Researcher: The target is a ubiquitin-like domain-containing protein from Bdelloidea, with this sequence: MHLTILHIPSKRCEQFEPFMIDVDPSFTIIQVKDKIAQYINVLPCDQFLSFEGRTLEDKHTLTSYENIKNGSNLWMVTCPEVIREKYHVFVSIHTTNNERNVIDLDIFYYDTVTQVKYAIYERTSIPMDQQRIVFAGKQIEDNRIFSNYGIQKDSTVHLIIRS

The starting design is an 85-residue minibinder: SREEMREIFREFAEDVYDNGKDEDKLEEAVKRFAKRMKKLHGKIYDKNLKKLYLPIIYARKAGAAIDLRELMRLIAQIASDIFSQ

The two are predicted to dock like this:
Amino acid sequence: MHLTILHIPSKRCEQFEPFMIDVDPSFTIIQVKDKIAQYINVLPCDQFLSFEGRTLEDKHTLTSYENIKNGSNLWMVTCPEVIREKYHVFVSIHTTNNERNVIDLDIFYYDTVTQVKYAIYERTSIPMDQQRIVFAGKQIEDNRIFSNYGIQKDSTVHLIIRS
Amino acid sequence: SREEMREIFREFAEDVYDNGKDEDKLEEAVKRFAKRMKKLHGKIYDKNLKKLYLPIIYARKAGAAIDLRELMRLIAQIASDIFSQ
């Protein structure tokens, strides 16, 4: 399936002419965004795709949109890097003397665990190298995207402090 | 005209890139975009333009930052409606 990618031009973002991509009709929208990212230097999380006044959602397939067909035009708007999806999480902080404090954070959807640890440091002054974050019985790793552990809106993660 | 509308969309995108951390300037950019679009394309249903204010209203009621991703999602939606075939 051939799709034409159109965008709203801006001096502040990548300047590109309309271009065509070739995709399988069974692709999800996030897979389409991955394909677009091969043509232009814009991460999928910074892309919004729309068709005929409808936002195309990452988890849906192209075939779930009845009117998208070979030769369709998709409109793209890029997100400036300061624009990110945020969601709310609770951090239960476990100190060595059995005290518990709960803080809440609004974090970006594509924040890494390292970036979340920095947000905790800013709120609590707990050094990042002393932070161990546990969710669902697993310690989560610094270089992974925080939300990829299944941590969703209003989830509670556990912080263990190591001195 | 179509070219005037393209320019309005371009100017809005540049305002967000330049002022995305400044909530007052961003609100002014939304107001300016909505006013210009209504003047040129009054048949873009008022409800679509009114939706652009919702991220601002919700942020102010919640004491939170404006949801810029939702704002840009709405702009892309409007563009795909206006420029569709």

Where does it sit?

Modeller: Binder helix 4 lies across target strands bearing F48, S50, W75 and V77, and reaches the G53 loop. Helix 1 follows the target loop from I8 to R12. The structures, and every verdict on binding, are computed rather than measured.

Researcher: Each mutant faces the incumbent, the best design so far. What does L68→K do?

Modeller: It is predicted to weaken binding greatly. Leucine on helix 4 rests against target I83, while the mutant cannot be placed reliably. A charge probably suits that hydrophobic neighbour poorly.

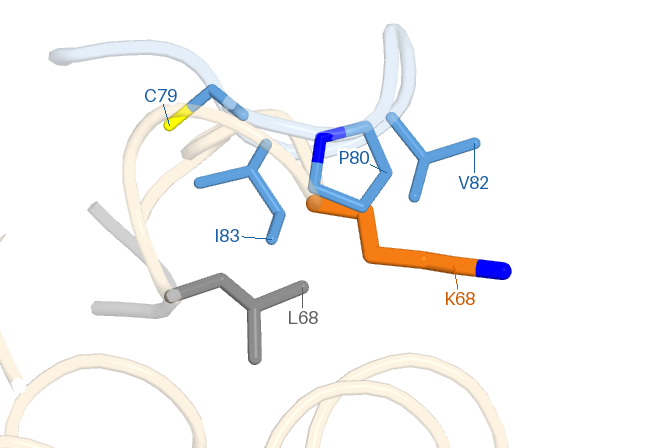
L68→K overlaid on the earlier pose near target V82 and I83, with the old side chain gray, the new orange and target residues blue. Here and below, any dashes link polar atoms that lie close in one sampled model; a bond that most other predictions lack is treated as absent in the text.

Researcher: And R69→L, next door?

Modeller: That is predicted to diminish binding. Arginine hydrogen-bonds to the backbone of target C45 and touches F48 and C79. Leucine keeps F48 and reaches target Y110, but cannot make that bond. Binder R73 also loses its bond to target T55, and gains elsewhere apparently fail to compensate.

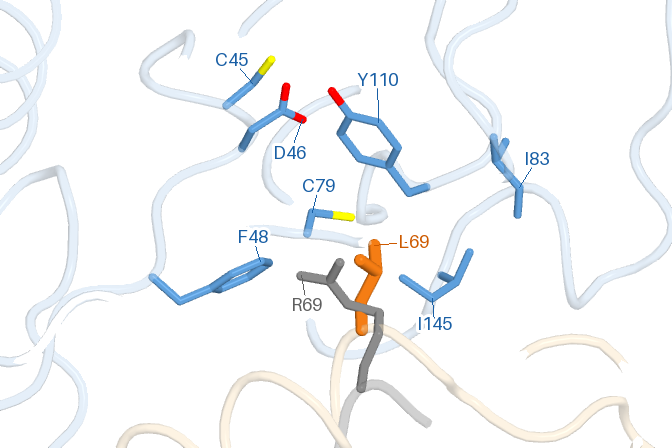
R69→L among target C45, F48, C79 and Y110.

Researcher: What about R69→K, which keeps the charge?

Modeller: It too is predicted to weaken binding. Lysine meets target F48, I83 and Y110 but gives up C45 and C79, suggesting that arginine's reach and hydrogen bonding matter beyond its charge.

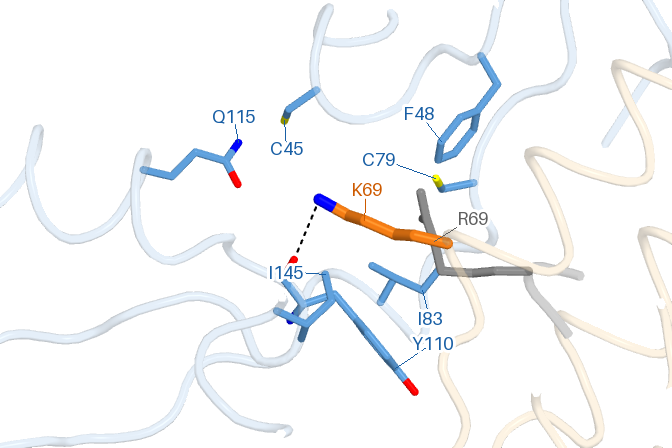
R69→K with target C45, F48, I83 and Y110.

Researcher: A79→G, further along helix 4?

Modeller: Predicted binding is essentially unchanged, so the incumbent stays. Alanine only grazes target I8 and glycine only grazes W75, so little seems at stake, although binder R10 slips off target P9.

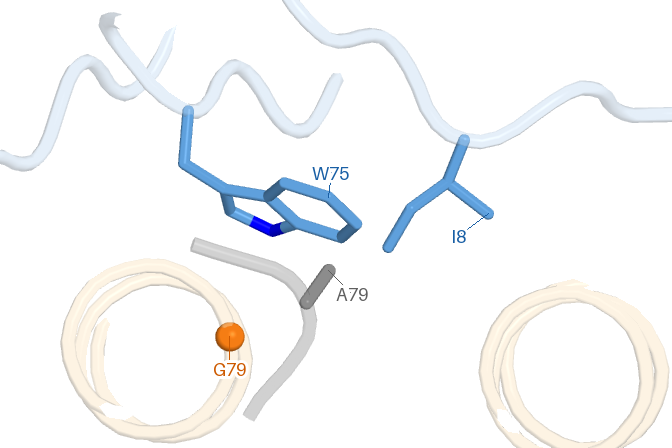
A79→G beside target I8 and W75.

Researcher: How does Y17→W fare on helix 1?

Modeller: It is predicted to leave binding about level and is not kept. Both rings lie against target R12 and P80; tryptophan also reaches E81, without evident benefit.

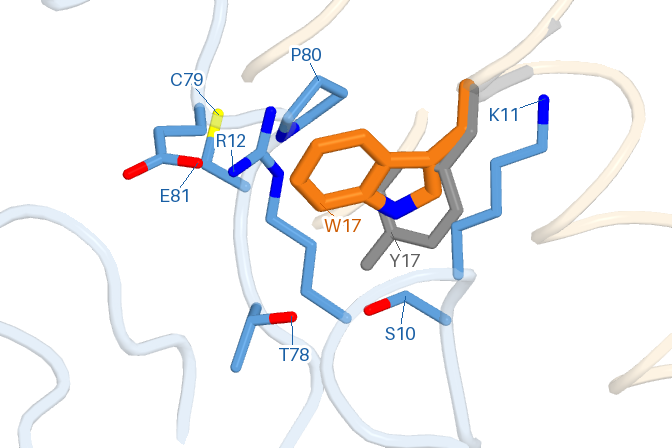
Y17→W near target R12, P80 and E81, with the old binder overlaid on the new pose.

Researcher: And R6→M?

Modeller: This mutation is predicted to boost binding and gives a new incumbent. Arginine on helix 1 scarcely reaches target W75, whereas methionine settles against both I8 and W75. A nonpolar chain probably fits that patch better, even though binder R10 loses target P9.

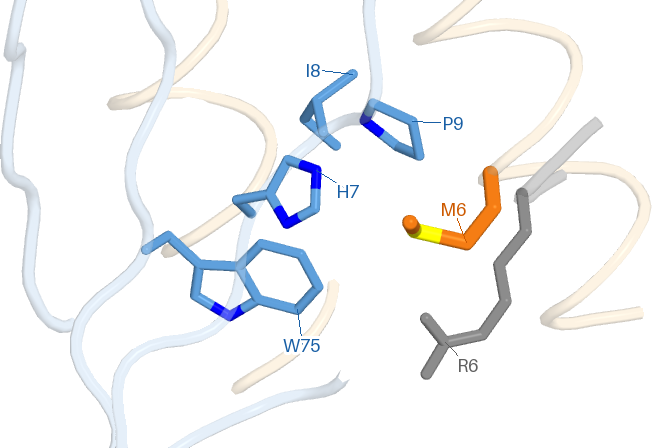
R6→M beside target I8 and W75.

Researcher: What about M6→F, R10→K and Q77→M together?

Modeller: They are predicted to strengthen binding, and all carry forward. Binder F6 touches target P9 as well as I8 and W75, and K10 also rests on P9. On helix 4, M77 retains target G53 and a backbone hydrogen bond to S50, trading the bond to T55 for contact with R54. Fuller packing may explain the gain, but no single mutation can be credited.

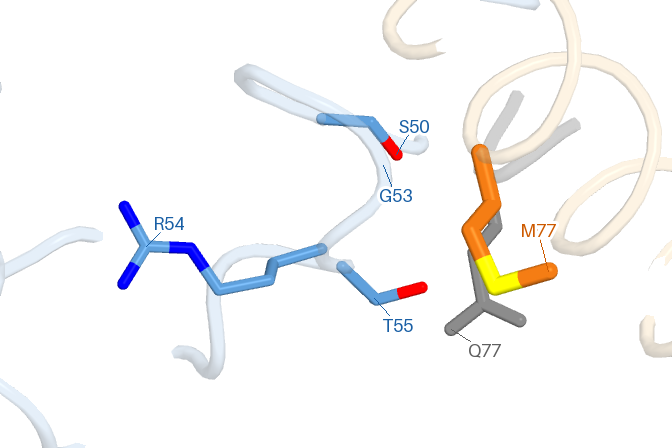
Q77→M with target S50, G53, R54 and T55.

Researcher: Y17→W, R73→G and S80→W?

Modeller: The combination is predicted to diminish binding sharply, and no dependable complex emerges. In the incumbent, binder R73 leans on target F48 and bonds to T55, while S80 nestles among target S50, F51 and W75, bonding to G53's backbone. Glycine removes a side chain and may loosen the helix; tryptophan may overcrowd position 80. Y17→W alone was neutral earlier, making those likelier causes.

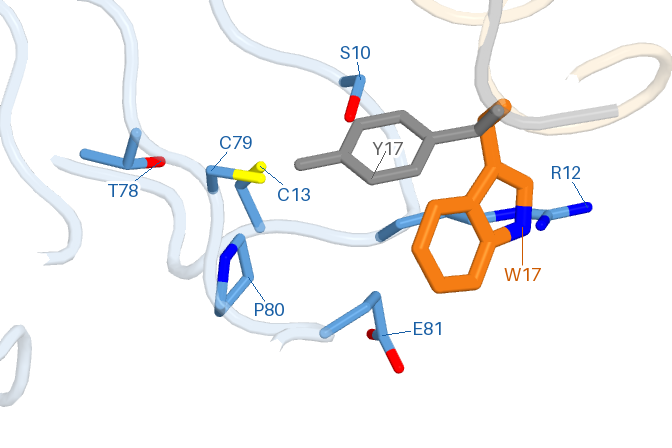
Y17→W overlaid on the earlier pose near target R12, C13 and T78.

Researcher: How about R2→L, E14→W and F83→H?

Modeller: This mutant is predicted to boost binding and becomes the incumbent. On helix 1, L2 reaches target W75 where arginine had no stable partner. Binder W14 keeps the bond to target K11's backbone, adding one to P9's and contact with R12. On helix 4, H83 preserves ring contact with target W75, hydrogen-bonds to it and touches N73. Binder M5 also joins target W75, though Y17 loses several contacts. Enclosing that tryptophan plausibly helps, but the contributions cannot be separated.

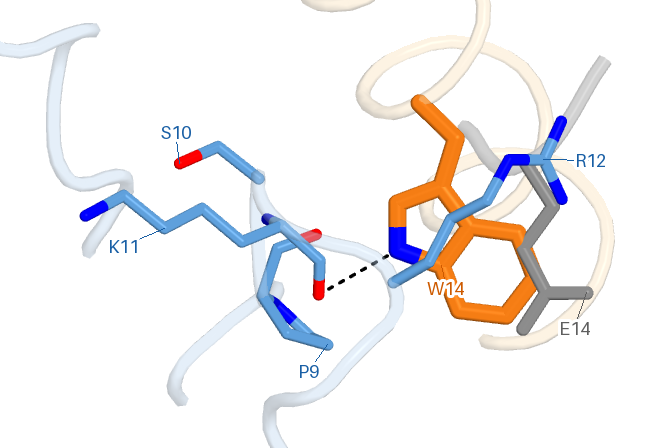
E14→W along target P9, S10, K11 and R12.

Researcher: K10→F, D15→G and L68→V?

Modeller: Together they are predicted to weaken binding. Binder F10 extends beyond target P9 to I8, S10 and V77, but binder L2, M5 and F6 all leave target W75, which may outweigh that gain. Positions 15 and 68 have no lasting contact before or after, though glycine could destabilize helix 1.

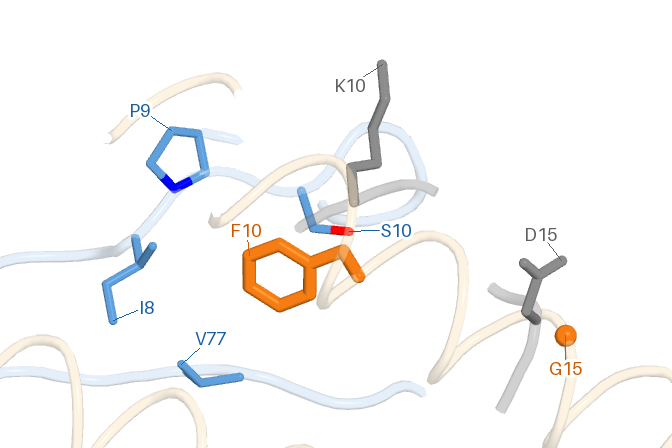
K10→F and D15→G with target I8, P9, S10 and V77, the old binder overlaid on the new pose.

Researcher: What does S80→R do alone?

Modeller: It is predicted to diminish binding severely, leaving no trustworthy placement. Serine fits against target S50, F51 and W75 while bonding to G53's backbone. Arginine is probably too large for that niche.

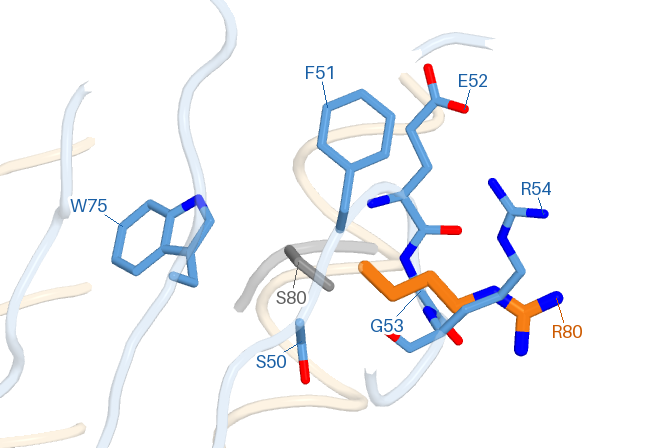
S80→R overlaid on the earlier pose among target S50, F51, G53 and W75.

Researcher: And K10→E, M72→L and I75→A?

Modeller: These are predicted to weaken binding greatly, and the binder shifts. Its E10 exchanges target P9 for hydrogen bonds to S10 and K11. On helix 4, L72 retains target F48, V77 and C79 but loses S10 and P80, while A75 gives up V77. Binder F9 also leaves target I8. The new bonds seem a poor substitute for the lost packing.

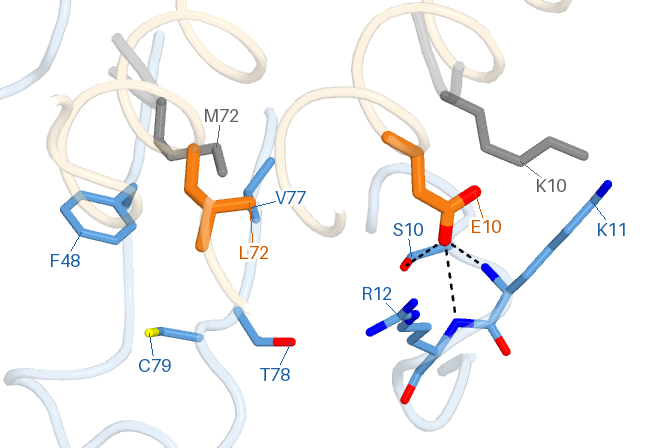
M72→L and K10→E with target S10, K11, F48 and V77.

Researcher: What about G63→I, R73→K and D81→S?

Modeller: They are predicted to diminish binding steeply, with no reliable arrangement to inspect. Binder G63, in a loop, has no persistent partner, but R73 bonds to target T55 and D81 touches target G53. Disturbing those contacts or stiffening the loop could be responsible.

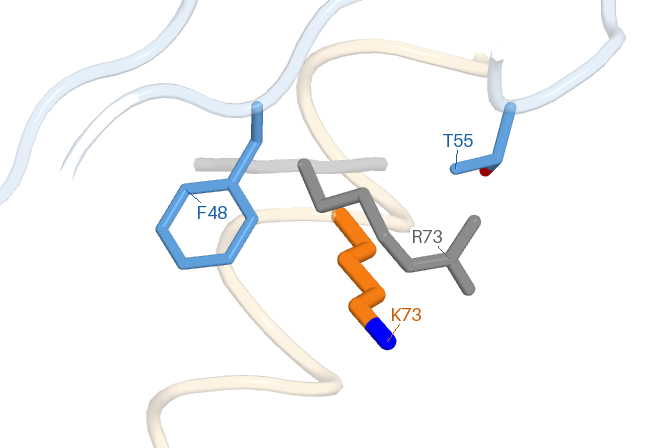
R73→K beside target F48 and T55.

Researcher: A13→I, L68→W and I75→F?

Modeller: This set is predicted to weaken binding. Binder I13 and F75 each add target I8, and W68 reaches target I83 and Y110. However, binder M5 leaves target W75, W14 loses its bond to target P9, and M72 leaves target S10. The added bulk may displace useful contacts, though this mixed picture does not settle the cause.

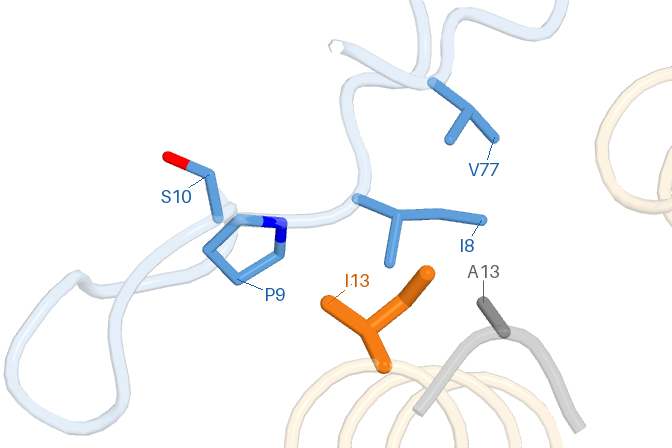
A13→I near target I8, P9, S10 and V77.

Researcher: How do F6→M, W14→V and R69→E fare?

Modeller: They are predicted to diminish binding heavily. Position 6 loses target L6, and position 14 its backbone partners for hydrogen bonding. In the incumbent, binder R69 bonds to target C45 and forms a salt bridge with D46. Glutamate retains only target F48 and may be repelled by D46, although its share of the loss is unknown.

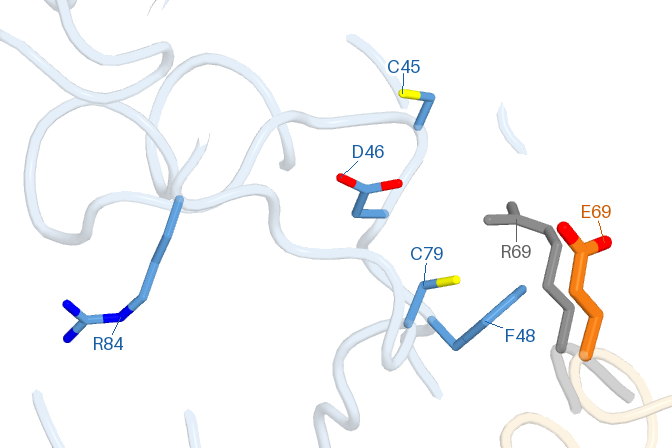
R69→E with target C45, D46, F48 and C79.

Researcher: F9→Y, R69→Y and A76→S?

Modeller: This mutant is predicted to weaken binding drastically, and its position on the target is uncertain. Binder F9 and A76 normally meet target I8 and V77, respectively, where hydroxyl groups may be costly to bury. Tyrosine also cannot reproduce arginine's salt bridge.

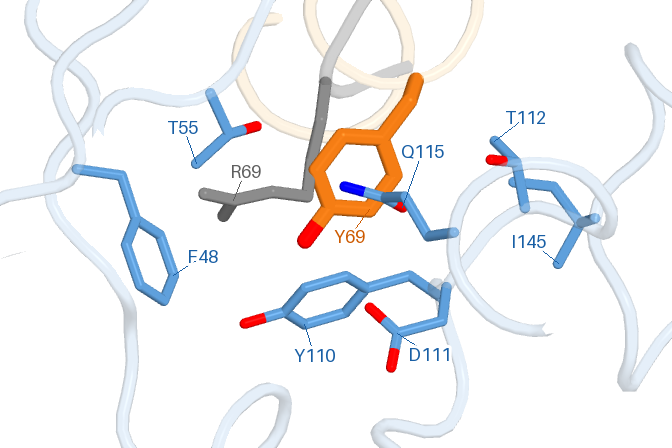
R69→Y with target F48, T55 and Y110.

Researcher: And K10→L, A64→S and S80→E?

Modeller: The trio is predicted to diminish binding greatly, and no convincing complex results. Binder K10 rests on target P9, while loop residue A64 has no regular partner. A larger, charged group in serine's niche is a plausible cause, echoing S80→R, but it is not isolated here.

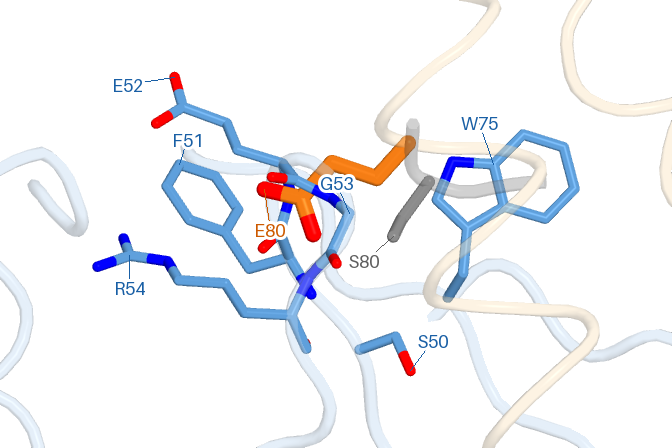
S80→E overlaid on the earlier pose near target S50, E52, G53 and W75.

Researcher: Which design comes out best overall?

Modeller: The one carrying R2→L, R6→F, R10→K, E14→W, Q77→M and F83→H, which together are predicted to strengthen binding greatly over the start, with a confidently modelled interface: SLEEMFEIFKEFAWDVYDNGKDEDKLEEAVKRFAKRMKKLHGKIYDKNLKKLYLPIIYARKAGAAIDLRELMRLIAMIASDIHSQ

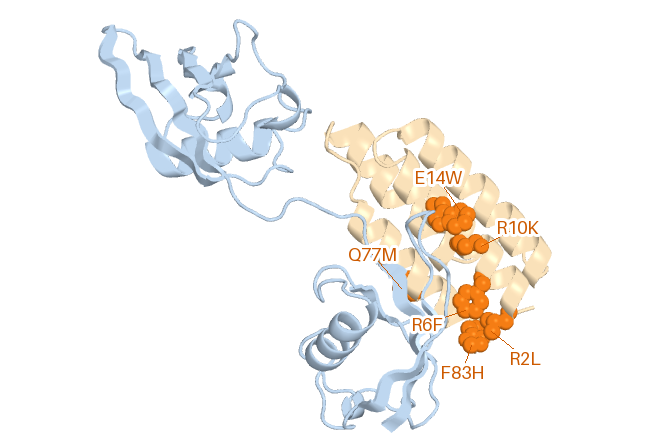
The final complex, with the target pale blue, the binder pale orange and side chains changed from the start as orange spheres.

Researcher: What does this target want from a binder?

Modeller: The predictions favor nonpolar side chains at binder positions 2, 5, 6 and 9, covering target W75, L6 and I8. They also favor W14 along the target's P9–R12 loop and H83 bonding to target W75, though these were gained as part of a group.

On helix 4, they favor arginine at 69 for target C45 and D46, and small, hydrogen-bonding serine at 80. Combined mutations also support keeping R73 for target T55, and hydrophobic M72, I75 and A76 over target V77. Positions 17 and 79 appear more tolerant. The changes to avoid are lysine at 68, replacing R69 even with lysine, large or charged residues at 80, and added bulk that comes at the expense of packing around target W75.